# Reshaping an antibody against a glutaredoxin-like domain

The surface this antibody covered was a patch of isoleucine-rich strands, with a helix on one side and charged residues around the rim. It belonged to the glutaredoxin-like domain (DUF836) of Corynebacterium kutscheri.

Target sequence: MQHIVELMVRETCGSCKRIAEQIRPVIKQYNAIFIIRDVDLDPALSSEFGDRVPVIVVDGEEFACWEVDNNELAQALL

Starting antibody Fv: VH: EVQLVQSGPELKKPGASVKVSCKASGYSFTGDIMNWVRQAPGQGLEWMGWIIVLTDDPTYADDFKGRFVFSLDTSVSTAYLQISSLKAEDTAVYYCERISNETNWGQGTLVTVSS VL: DIQVTQSPSSLSASVGDRVTITCITSTDFLNELNWYQQKPGKVPKLLISGNDSLEPGVPSRFSGSGSGTDFTLTISSLQPEDVATYYCLQMVILPLTFGQGTKVEIK

Predicted starting complex, target first:
Amino acid sequence: MQHIVELMVRETCGSCKRIAEQIRPVIKQYNAIFIIRDVDLDPALSSEFGDRVPVIVVDGEEFACWEVDNNELAQALL
Amino acid sequence: EVQLVQSGPELKKPGASVKVSCKASGYSFTGDIMNWVRQAPGQGLEWMGWIIVLTDDPTYADDFKGRFVFSLDTSVSTAYLQISSLKAEDTAVYYCERISNETNWGQGTLVTVSS
Amino acid sequence: DIQVTQSPSSLSASVGDRVTITCITSTDFLNELNWYQQKPGKVPKLLISGNDSLEPGVPSRFSGSGSGTDFTLTISSLQPEDVATYYCLQMVILPLTFGQGTKVEIK
């Protein structure tokens, strides 16, 4: 199954780039689709995620926020 | 063999609506993202938006928020683009494109809007 | 929105020439670019994914490179069948953005 990983970010988020760089190798290893979404470009995203970026969403379900364990992410991409 | 087969060309008057279909075969439809791309005559490619099939979650580029609606019928592995209140400037070829580890394009659907 | 500036808008070269097409993005945030070829009257075709990954069946004279904000598609030895318009597509942050295209012709 092709998994989809979304990372919710905003421009003012200091840790969002670090988290994106941290998870990208795992996403690539498991051939998942990686999507980065700026929550400030969509009112629904800003309302749901804006206070909690970075947020990792796997196949439409929130997986983690602020920090992520790459081993746990890898398990979700099996 | 993966295929995206789009509905045939449409000739419409301003103010009408059109629904372009994109039928997928040869892969699991629910695991992918479907792009919609517009190309007006003699112009470049324009990303209209996409729909995440698994979650039925469309995202539209700014110029396509409003009159353009992406939808799905997963029972027949088909994505749809509906355009309402057609304008002459909507005249274009509309492509569906599967985004996956393999990418595939539909053959395009010419929509002509003319008085 | 991420801006993508593709250059040149058109070029004319001889068979055997090295051709270089450039896309510059407005952000360096984990950029990934796809490159597409559209021959006259045909649907677009993916050539390069993920900046530099050559798609199956694409001739090895095509290559992609770049990082940060500057990305390049190279045709090492232009062939008559390479007459087409080439587009980059940035894949980093929604909404996605095509470059405006580069029309390649044989002189």

Every structure and binding outcome here was computed, and none was measured. Antibody residues are marked HC (heavy chain) or LC (light chain), and unmarked residues are the target's. Numbering runs sequentially along each chain, without an antibody numbering scheme.

The starting design served as the first lead, and substitutions were carried forward only when a mutant replaced the current lead.

## HC leucine 54 to isoleucine, LC valine 92 to isoleucine

HC Leu54 rested against Asp59, and LC Val92 against Ile36. Once both became isoleucine, the predicted interaction was preserved. The new side chains only grazed Met1 and Ile36, respectively, suggesting that neither original contact was critical.

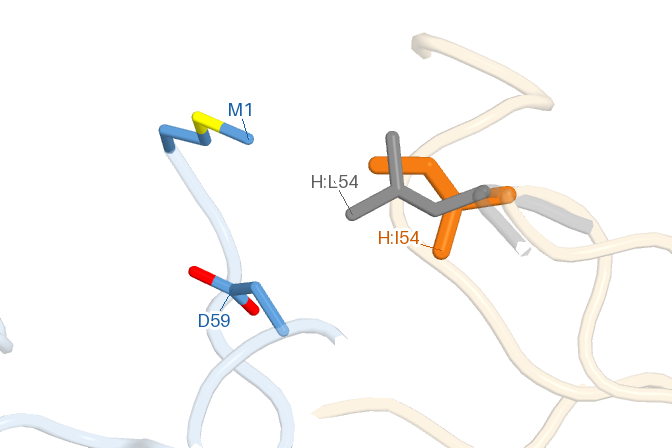
HC leucine 54 to isoleucine is shown with Met1 and Asp59 (old side chain gray, new orange, target blue). Only one of the repeated predictions is pictured each time, with dashes for its possible hydrogen bonds; some don't hold up in repeat predictions, and the text doesn't count them.

## HC leucine 54 to tyrosine, LC phenylalanine 29 to lysine

HC Leu54 met Asp59, while LC Phe29 lay against Lys17, Ala20 and Ile36. With tyrosine and lysine introduced, the computed verdict was impairment. The antibody could not be placed reliably, leaving no contacts to explain why.

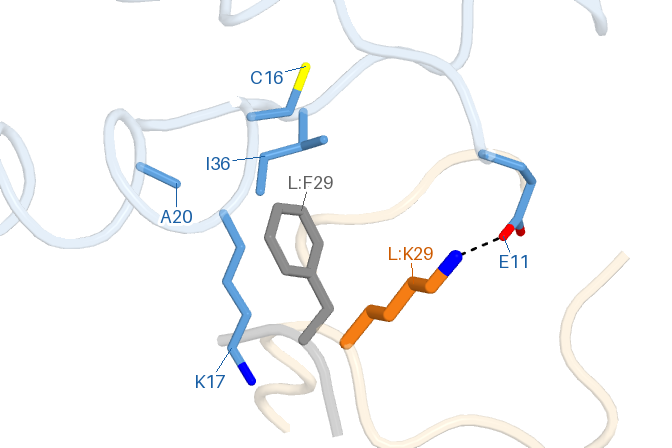
LC phenylalanine 29 to lysine appears with Lys17, Ala20 and Ile36.

## HC leucine 54 to lysine, LC aspartate 28 and phenylalanine 29 to tyrosine

HC Leu54 touched Asp59, LC Asp28 brushed Lys17, and LC Phe29 spanned the helix and Ile36. This mutant kept the current lead's predicted strength. LC Tyr29 contacted Val9, Cys16, Lys17 and Ile36 and hydrogen-bonded to Lys17's backbone, plausibly preserving the ring's role. The other replacements made little contact.

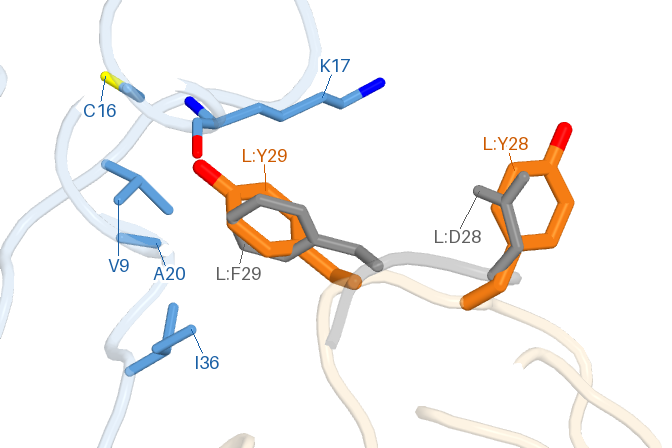
LC aspartate 28 and phenylalanine 29 to tyrosine appear with Val9, Cys16 and Lys17.

## HC isoleucine 33 to threonine, LC phenylalanine 29 to arginine

HC Ile33 nestled among the target's Ile4, Ile33 and Ile35, and LC Phe29 leaned on the helix. Relative to the current lead, the substitutions made an equivalent predicted binder. The antibody shifted, with HC Thr33 hydrogen-bonding to Gln2 and LC Arg29 forming a salt bridge with Asp38. These polar contacts may have offset lost packing.

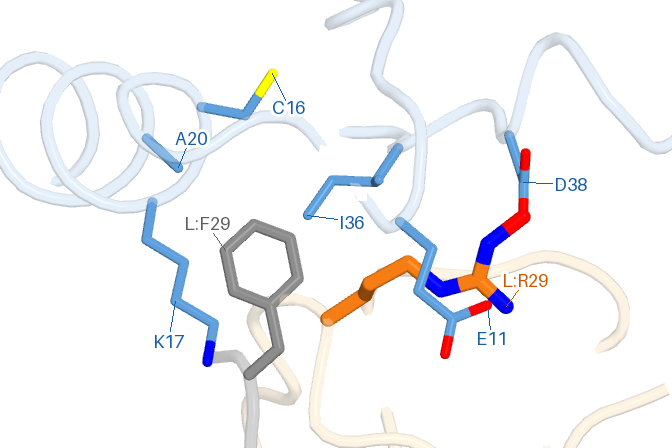
LC phenylalanine 29 to arginine appears with Lys17, Ile36 and Asp38.

## HC glycine 31 to aspartate, HC isoleucine 33 to valine, LC proline 95 to isoleucine

HC Gly31 skimmed Gln2, HC Ile33 covered the isoleucine cluster, and LC Pro95 brushed Leu41. As a result of these substitutions, predicted affinity fell. Neither the shorter HC Val33 nor LC Leu94 packed against Ile35, and the other replacements added little. Poorer coverage of the cluster was a possible cause.

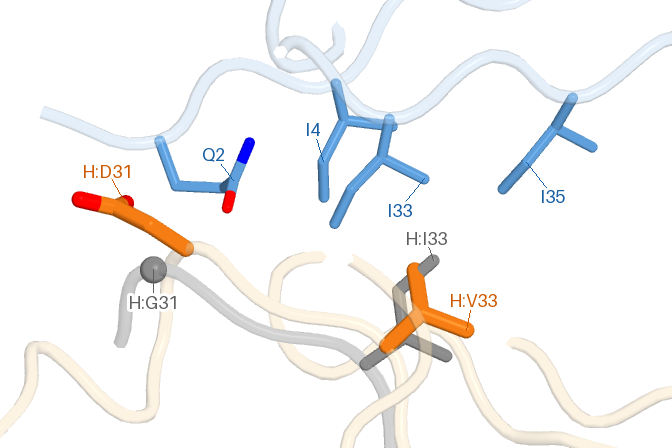
HC isoleucine 33 to valine and glycine 31 to aspartate appear with Gln2, Ile4 and Ile35.

## HC aspartate 57 to leucine, HC threonine 59 to serine

Both held Arg37: HC Thr59 by a hydrogen bond, and HC Asp57 by a salt bridge close to the like-charged Glu6. Modelled binding resembled the current lead's. Serine kept the hydrogen bond while leucine disengaged, so relief from repulsion perhaps balanced the lost bridge.

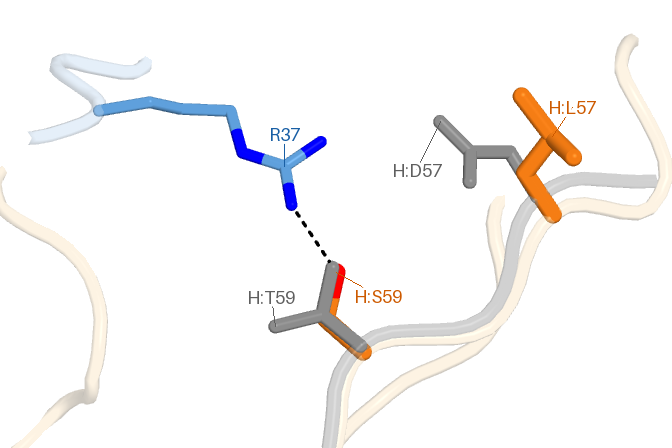
HC aspartate 57 to leucine and threonine 59 to serine appear with Arg37.

## HC isoleucine 52 to alanine, LC phenylalanine 29 to isoleucine, LC leucine 94 to asparagine

HC Ile52 grazed the strands, LC Phe29 met the helix, and LC Leu94 touched Ile35 and Arg37 while pairing backbones with Ile36. Once all were replaced, the predicted interaction was severely undermined. No dependable binding geometry emerged, possibly because so much hydrophobic surface vanished together.

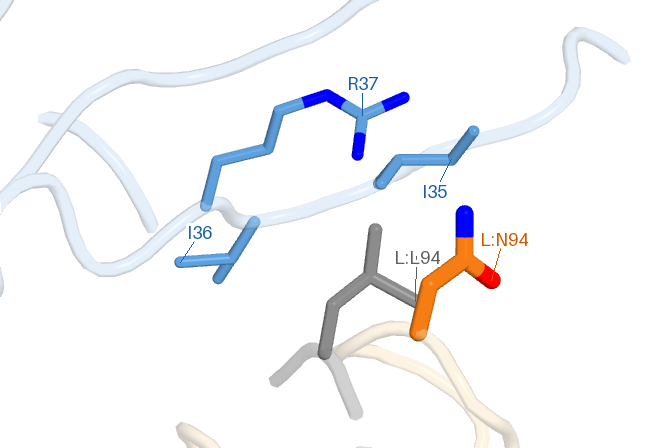
LC leucine 94 to asparagine appears with Ile35, Ile36 and Arg37.

## HC threonine 55 to arginine, LC leucine 94 to alanine

HC Thr55 scarcely reached Asp59 and Gly60, while LC Leu94 lay along Ile35 to Arg37. With arginine and alanine introduced, the computed verdict was improvement, and this mutant became the current lead. HC Arg55 formed a salt bridge with Glu6, though near the positive Arg37. LC Ala94 kept the backbone bond to Ile36, which apparently needed no large side chain. Either substitution could have driven the gain.

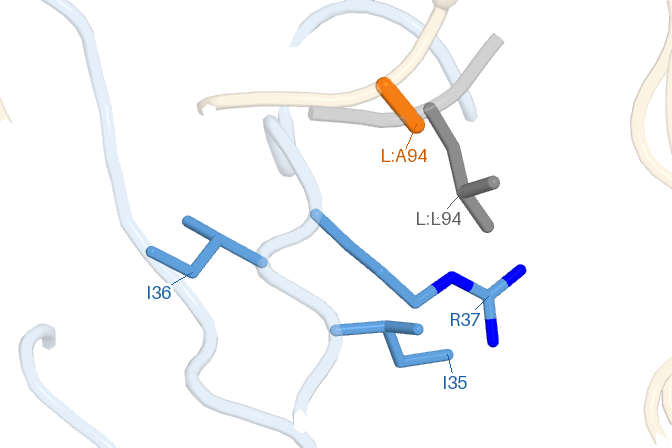
LC leucine 94 to alanine appears with Ile35, Ile36 and Arg37.

## HC arginine 55 to tyrosine, LC aspartate 28 to glutamate

HC Arg55 paired with Glu6, and LC Asp28 now paired with Lys17. This mutant lost predicted strength against the current lead. Tyrosine settled against Glu6, Asp59 and Gly60, but glutamate found no steady partner despite keeping the charge. Its extra length may have fitted poorly, though its effect was not isolated.

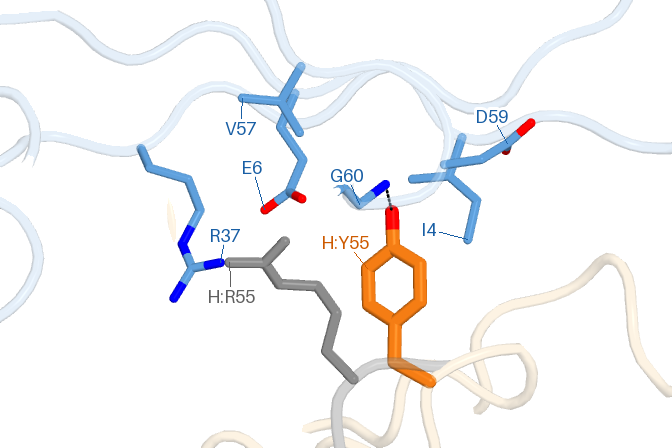
HC arginine 55 to tyrosine appears with Glu6, Asp59 and Gly60.

## HC arginine 98 to lysine, HC asparagine 101 to serine, LC aspartate 28 to glycine

HC Arg98 brushed Gln2, HC Asn101 hydrogen-bonded to the target's Asn31 backbone, and LC Asp28 bridged to Lys17. Relative to the current lead, the substitutions made a poorer predicted binder. Those contacts faded and LC Phe29 left Ala20 and Ile36, suggesting losses on both chains.

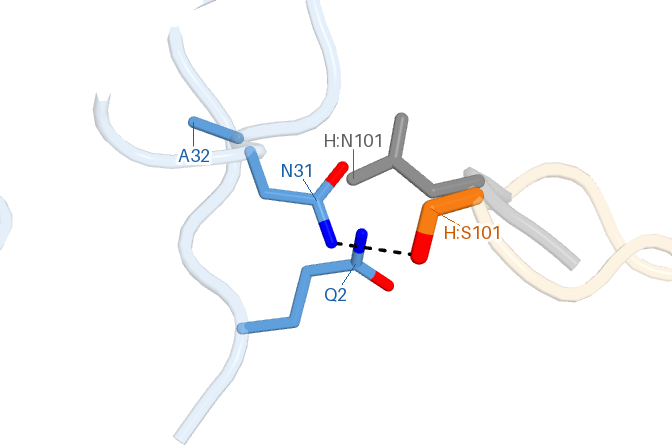
HC asparagine 101 to serine appears with the target's Gln2, Asn31 and Ala32.

## HC arginine 55 to asparagine, HC serine 100 to threonine

HC Arg55 engaged Glu6, while HC Ser100 skimmed the target's Gln2 and Ile33. Predicted affinity was neither gained nor lost. Asparagine gave up the salt bridge and threonine packed against target Ile33. Either that packing compensated, or the bridge was worth little.

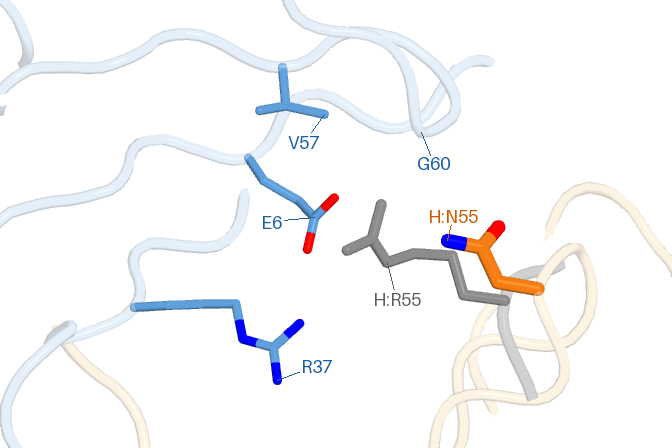
HC arginine 55 to asparagine appears with Glu6, Arg37 and Gly60.

## HC leucine 54 to isoleucine, HC threonine 59 to glycine

HC Leu54 touched Asp59, and HC Thr59 hydrogen-bonded to Arg37. Computed binding resembled the current lead's. Isoleucine kept its contact and glycine lost the bond, but HC Trp50 now leaned on Arg37, perhaps compensating.

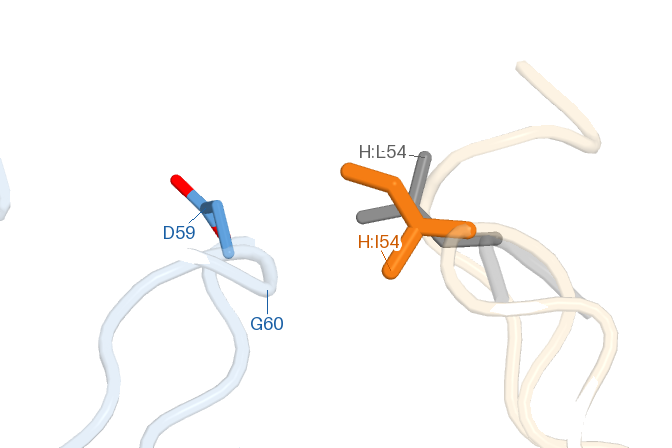
HC leucine 54 to isoleucine appears with Asp59 and Gly60.

## HC isoleucine 52 to arginine, HC threonine 59 to isoleucine, LC asparagine 31 to aspartate

HC Ile52 covered Ile35, HC Thr59 bonded to Arg37, and LC Asn31 grazed Arg24. Once these substitutions were made, the predicted interaction was undermined. HC Arg52 bridged to Glu6 but approached Arg37, which HC Ile59 touched without hydrogen bonding. LC Asp31 stayed peripheral. Placing a charge beside the hydrophobic patch may have been costly.

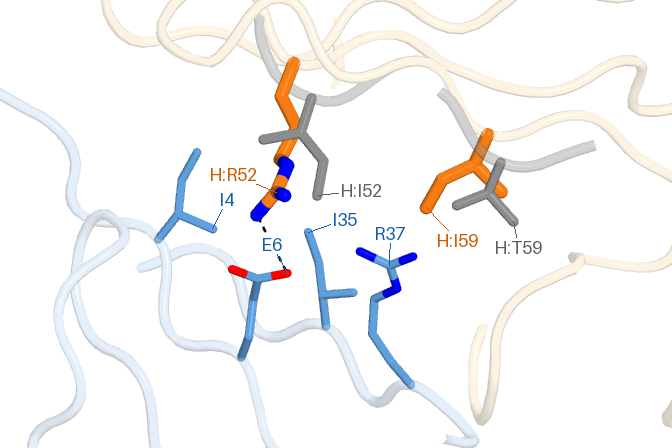
HC isoleucine 52 to arginine and threonine 59 to isoleucine appear with Glu6, Ile35 and Arg37.

## LC leucine 30 to phenylalanine, LC asparagine 31 to valine

LC Leu30 sat against Ala20, Glu21 and Arg24, while LC Asn31 just reached Arg24. With both replaced, the computed verdict was improvement, making this the current lead. LC Phe30 kept the helix contacts and extended to Phe34 and Ile36, and LC Val92 gained strand packing. LC Val31 had no steady partner, so the larger ring spanning helix and strand seemed the likelier contributor, though it was not tested alone.

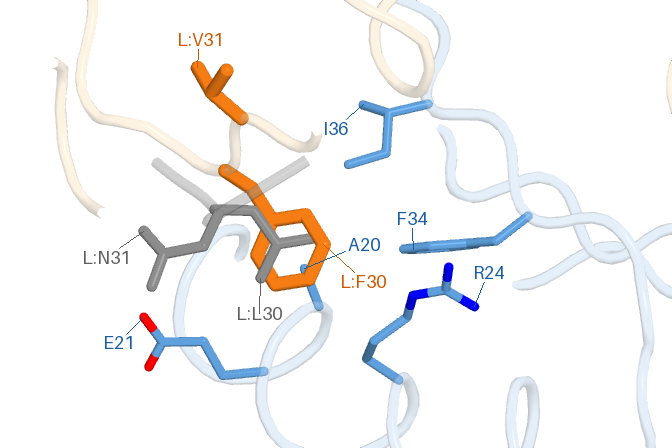
LC leucine 30 to phenylalanine and asparagine 31 to valine appear with Arg24, Phe34 and Ile36.

## LC aspartate 28 to lysine, LC glutamate 32 to leucine

LC Asp28's backbone hydrogen-bonded to Lys17, and LC Glu32 formed a salt bridge with Arg24. The modelled interaction lost strength against the current lead. Lysine made only glancing contacts and leucine none that lasted. Removing acids opposite a basic helix face probably hurt.

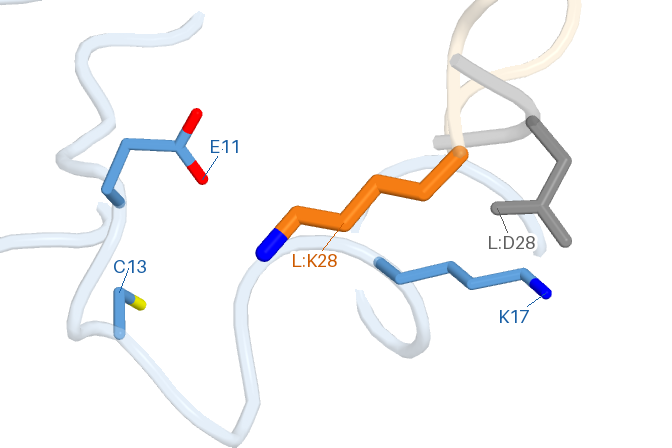
LC aspartate 28 to lysine appears with Glu11, Cys13 and Lys17.

## LC glutamate 32 to alanine, LC isoleucine 93 to leucine

LC Glu32 held Arg24, and LC Ile93 rested on Ile36. Relative to the current lead, the substitutions made a far poorer predicted binder. Leucine still met Ile36, but the salt bridge disappeared and LC Val92 lost Phe34 and Ile35. Both losses may have mattered.

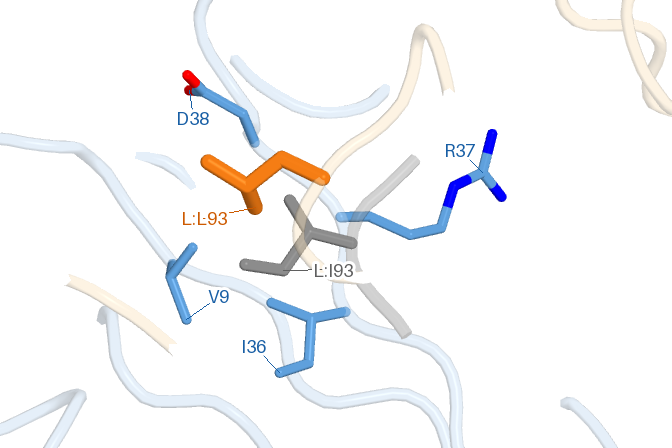
LC isoleucine 93 to leucine appears with Val9, Ile36 and Asp38.

## HC glycine 31 to asparagine, HC leucine 54 to tyrosine, LC methionine 91 to alanine

HC Gly31 skimmed Gln2 and Ile4, HC Leu54 touched Asp59, and LC Met91 had no stable target contact. Predicted binding surpassed that of the current lead, which this mutant replaced. HC Asn31 hydrogen-bonded to Asp59 and Gln2's backbone. HC Tyr54 spread across Ile4, Glu6, Asp59 and Gly60, hydrogen-bonding to Glu6. Combining packing with polar bonds likely suited this acidic rim, although LC Ala91, still out of contact, could have helped indirectly.

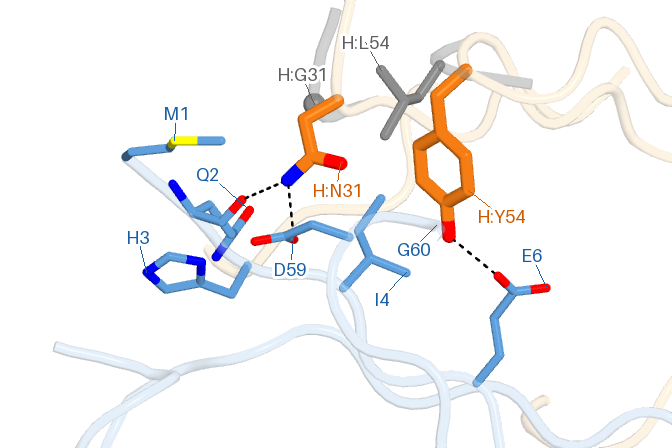
HC glycine 31 to asparagine and leucine 54 to tyrosine appear with Gln2, Ile4, Glu6 and Asp59.

## HC arginine 55 to asparagine, LC valine 92 to leucine

HC Arg55 bridged to Glu6 near Arg37, and LC Val92 lay along Phe34 to Ile36. With these substitutions, predicted affinity neither rose nor fell. Leucine retained Phe34 and Ile36, including a backbone bond to the latter. Asparagine disengaged, again suggesting that the Glu6 bridge was dispensable.

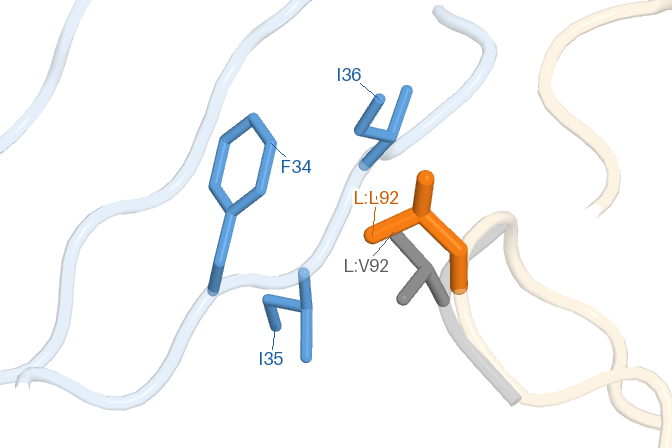
LC valine 92 to leucine appears with Phe34, Ile35 and Ile36.

## The final design and the target's preferences

The best design combined HC Asn31, Tyr54 and Arg55 with LC Phe30, Val31, Ala91 and Ala94. It was predicted to bind far better than the start, with a confidently modelled interface.

Final sequence: VH: EVQLVQSGPELKKPGASVKVSCKASGYSFTNDIMNWVRQAPGQGLEWMGWIIVYRDDPTYADDFKGRFVFSLDTSVSTAYLQISSLKAEDTAVYYCERISNETNWGQGTLVTVSS VL: DIQVTQSPSSLSASVGDRVTITCITSTDFFVELNWYQQKPGKVPKLLISGNDSLEPGVPSRFSGSGSGTDFTLTISSLQPEDVATYYCLQAVIAPLTFGQGTKVEIK

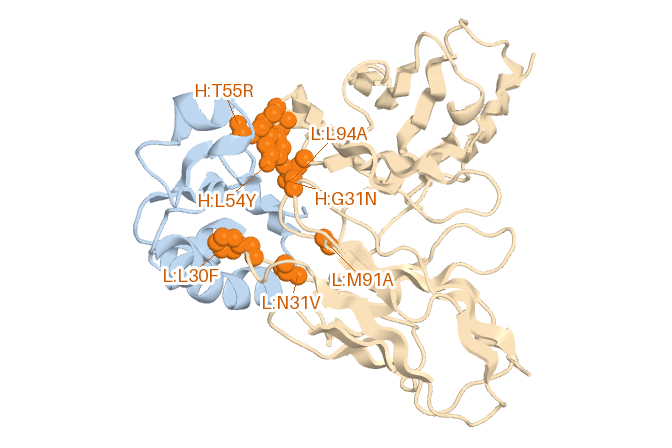
The final complex shows the target in pale blue, the antibody in pale orange and substituted side chains as orange spheres.

At the centre, the predictions favored hydrophobic cover: HC Ile33 and Trp50 over the isoleucine cluster, and LC Val92 and Ile93 against Ile36. LC positions 92 and 94 paired backbones with Ile36, and alanine sufficed at 94.

Along the helix, they favored an aromatic ring at LC 30 and glutamate at LC 32, facing Arg24. At the acidic rim, they favored side chains that both packed and hydrogen-bonded, like HC Asn31 and Tyr54, whereas the salt bridges from HC 55 and 57 appeared replaceable.

Because substitutions always came in groups, these preferences remained inferences. The predictions argued against removing LC Glu32, putting arginine at HC 52, or stripping several hydrophobic contacts at once.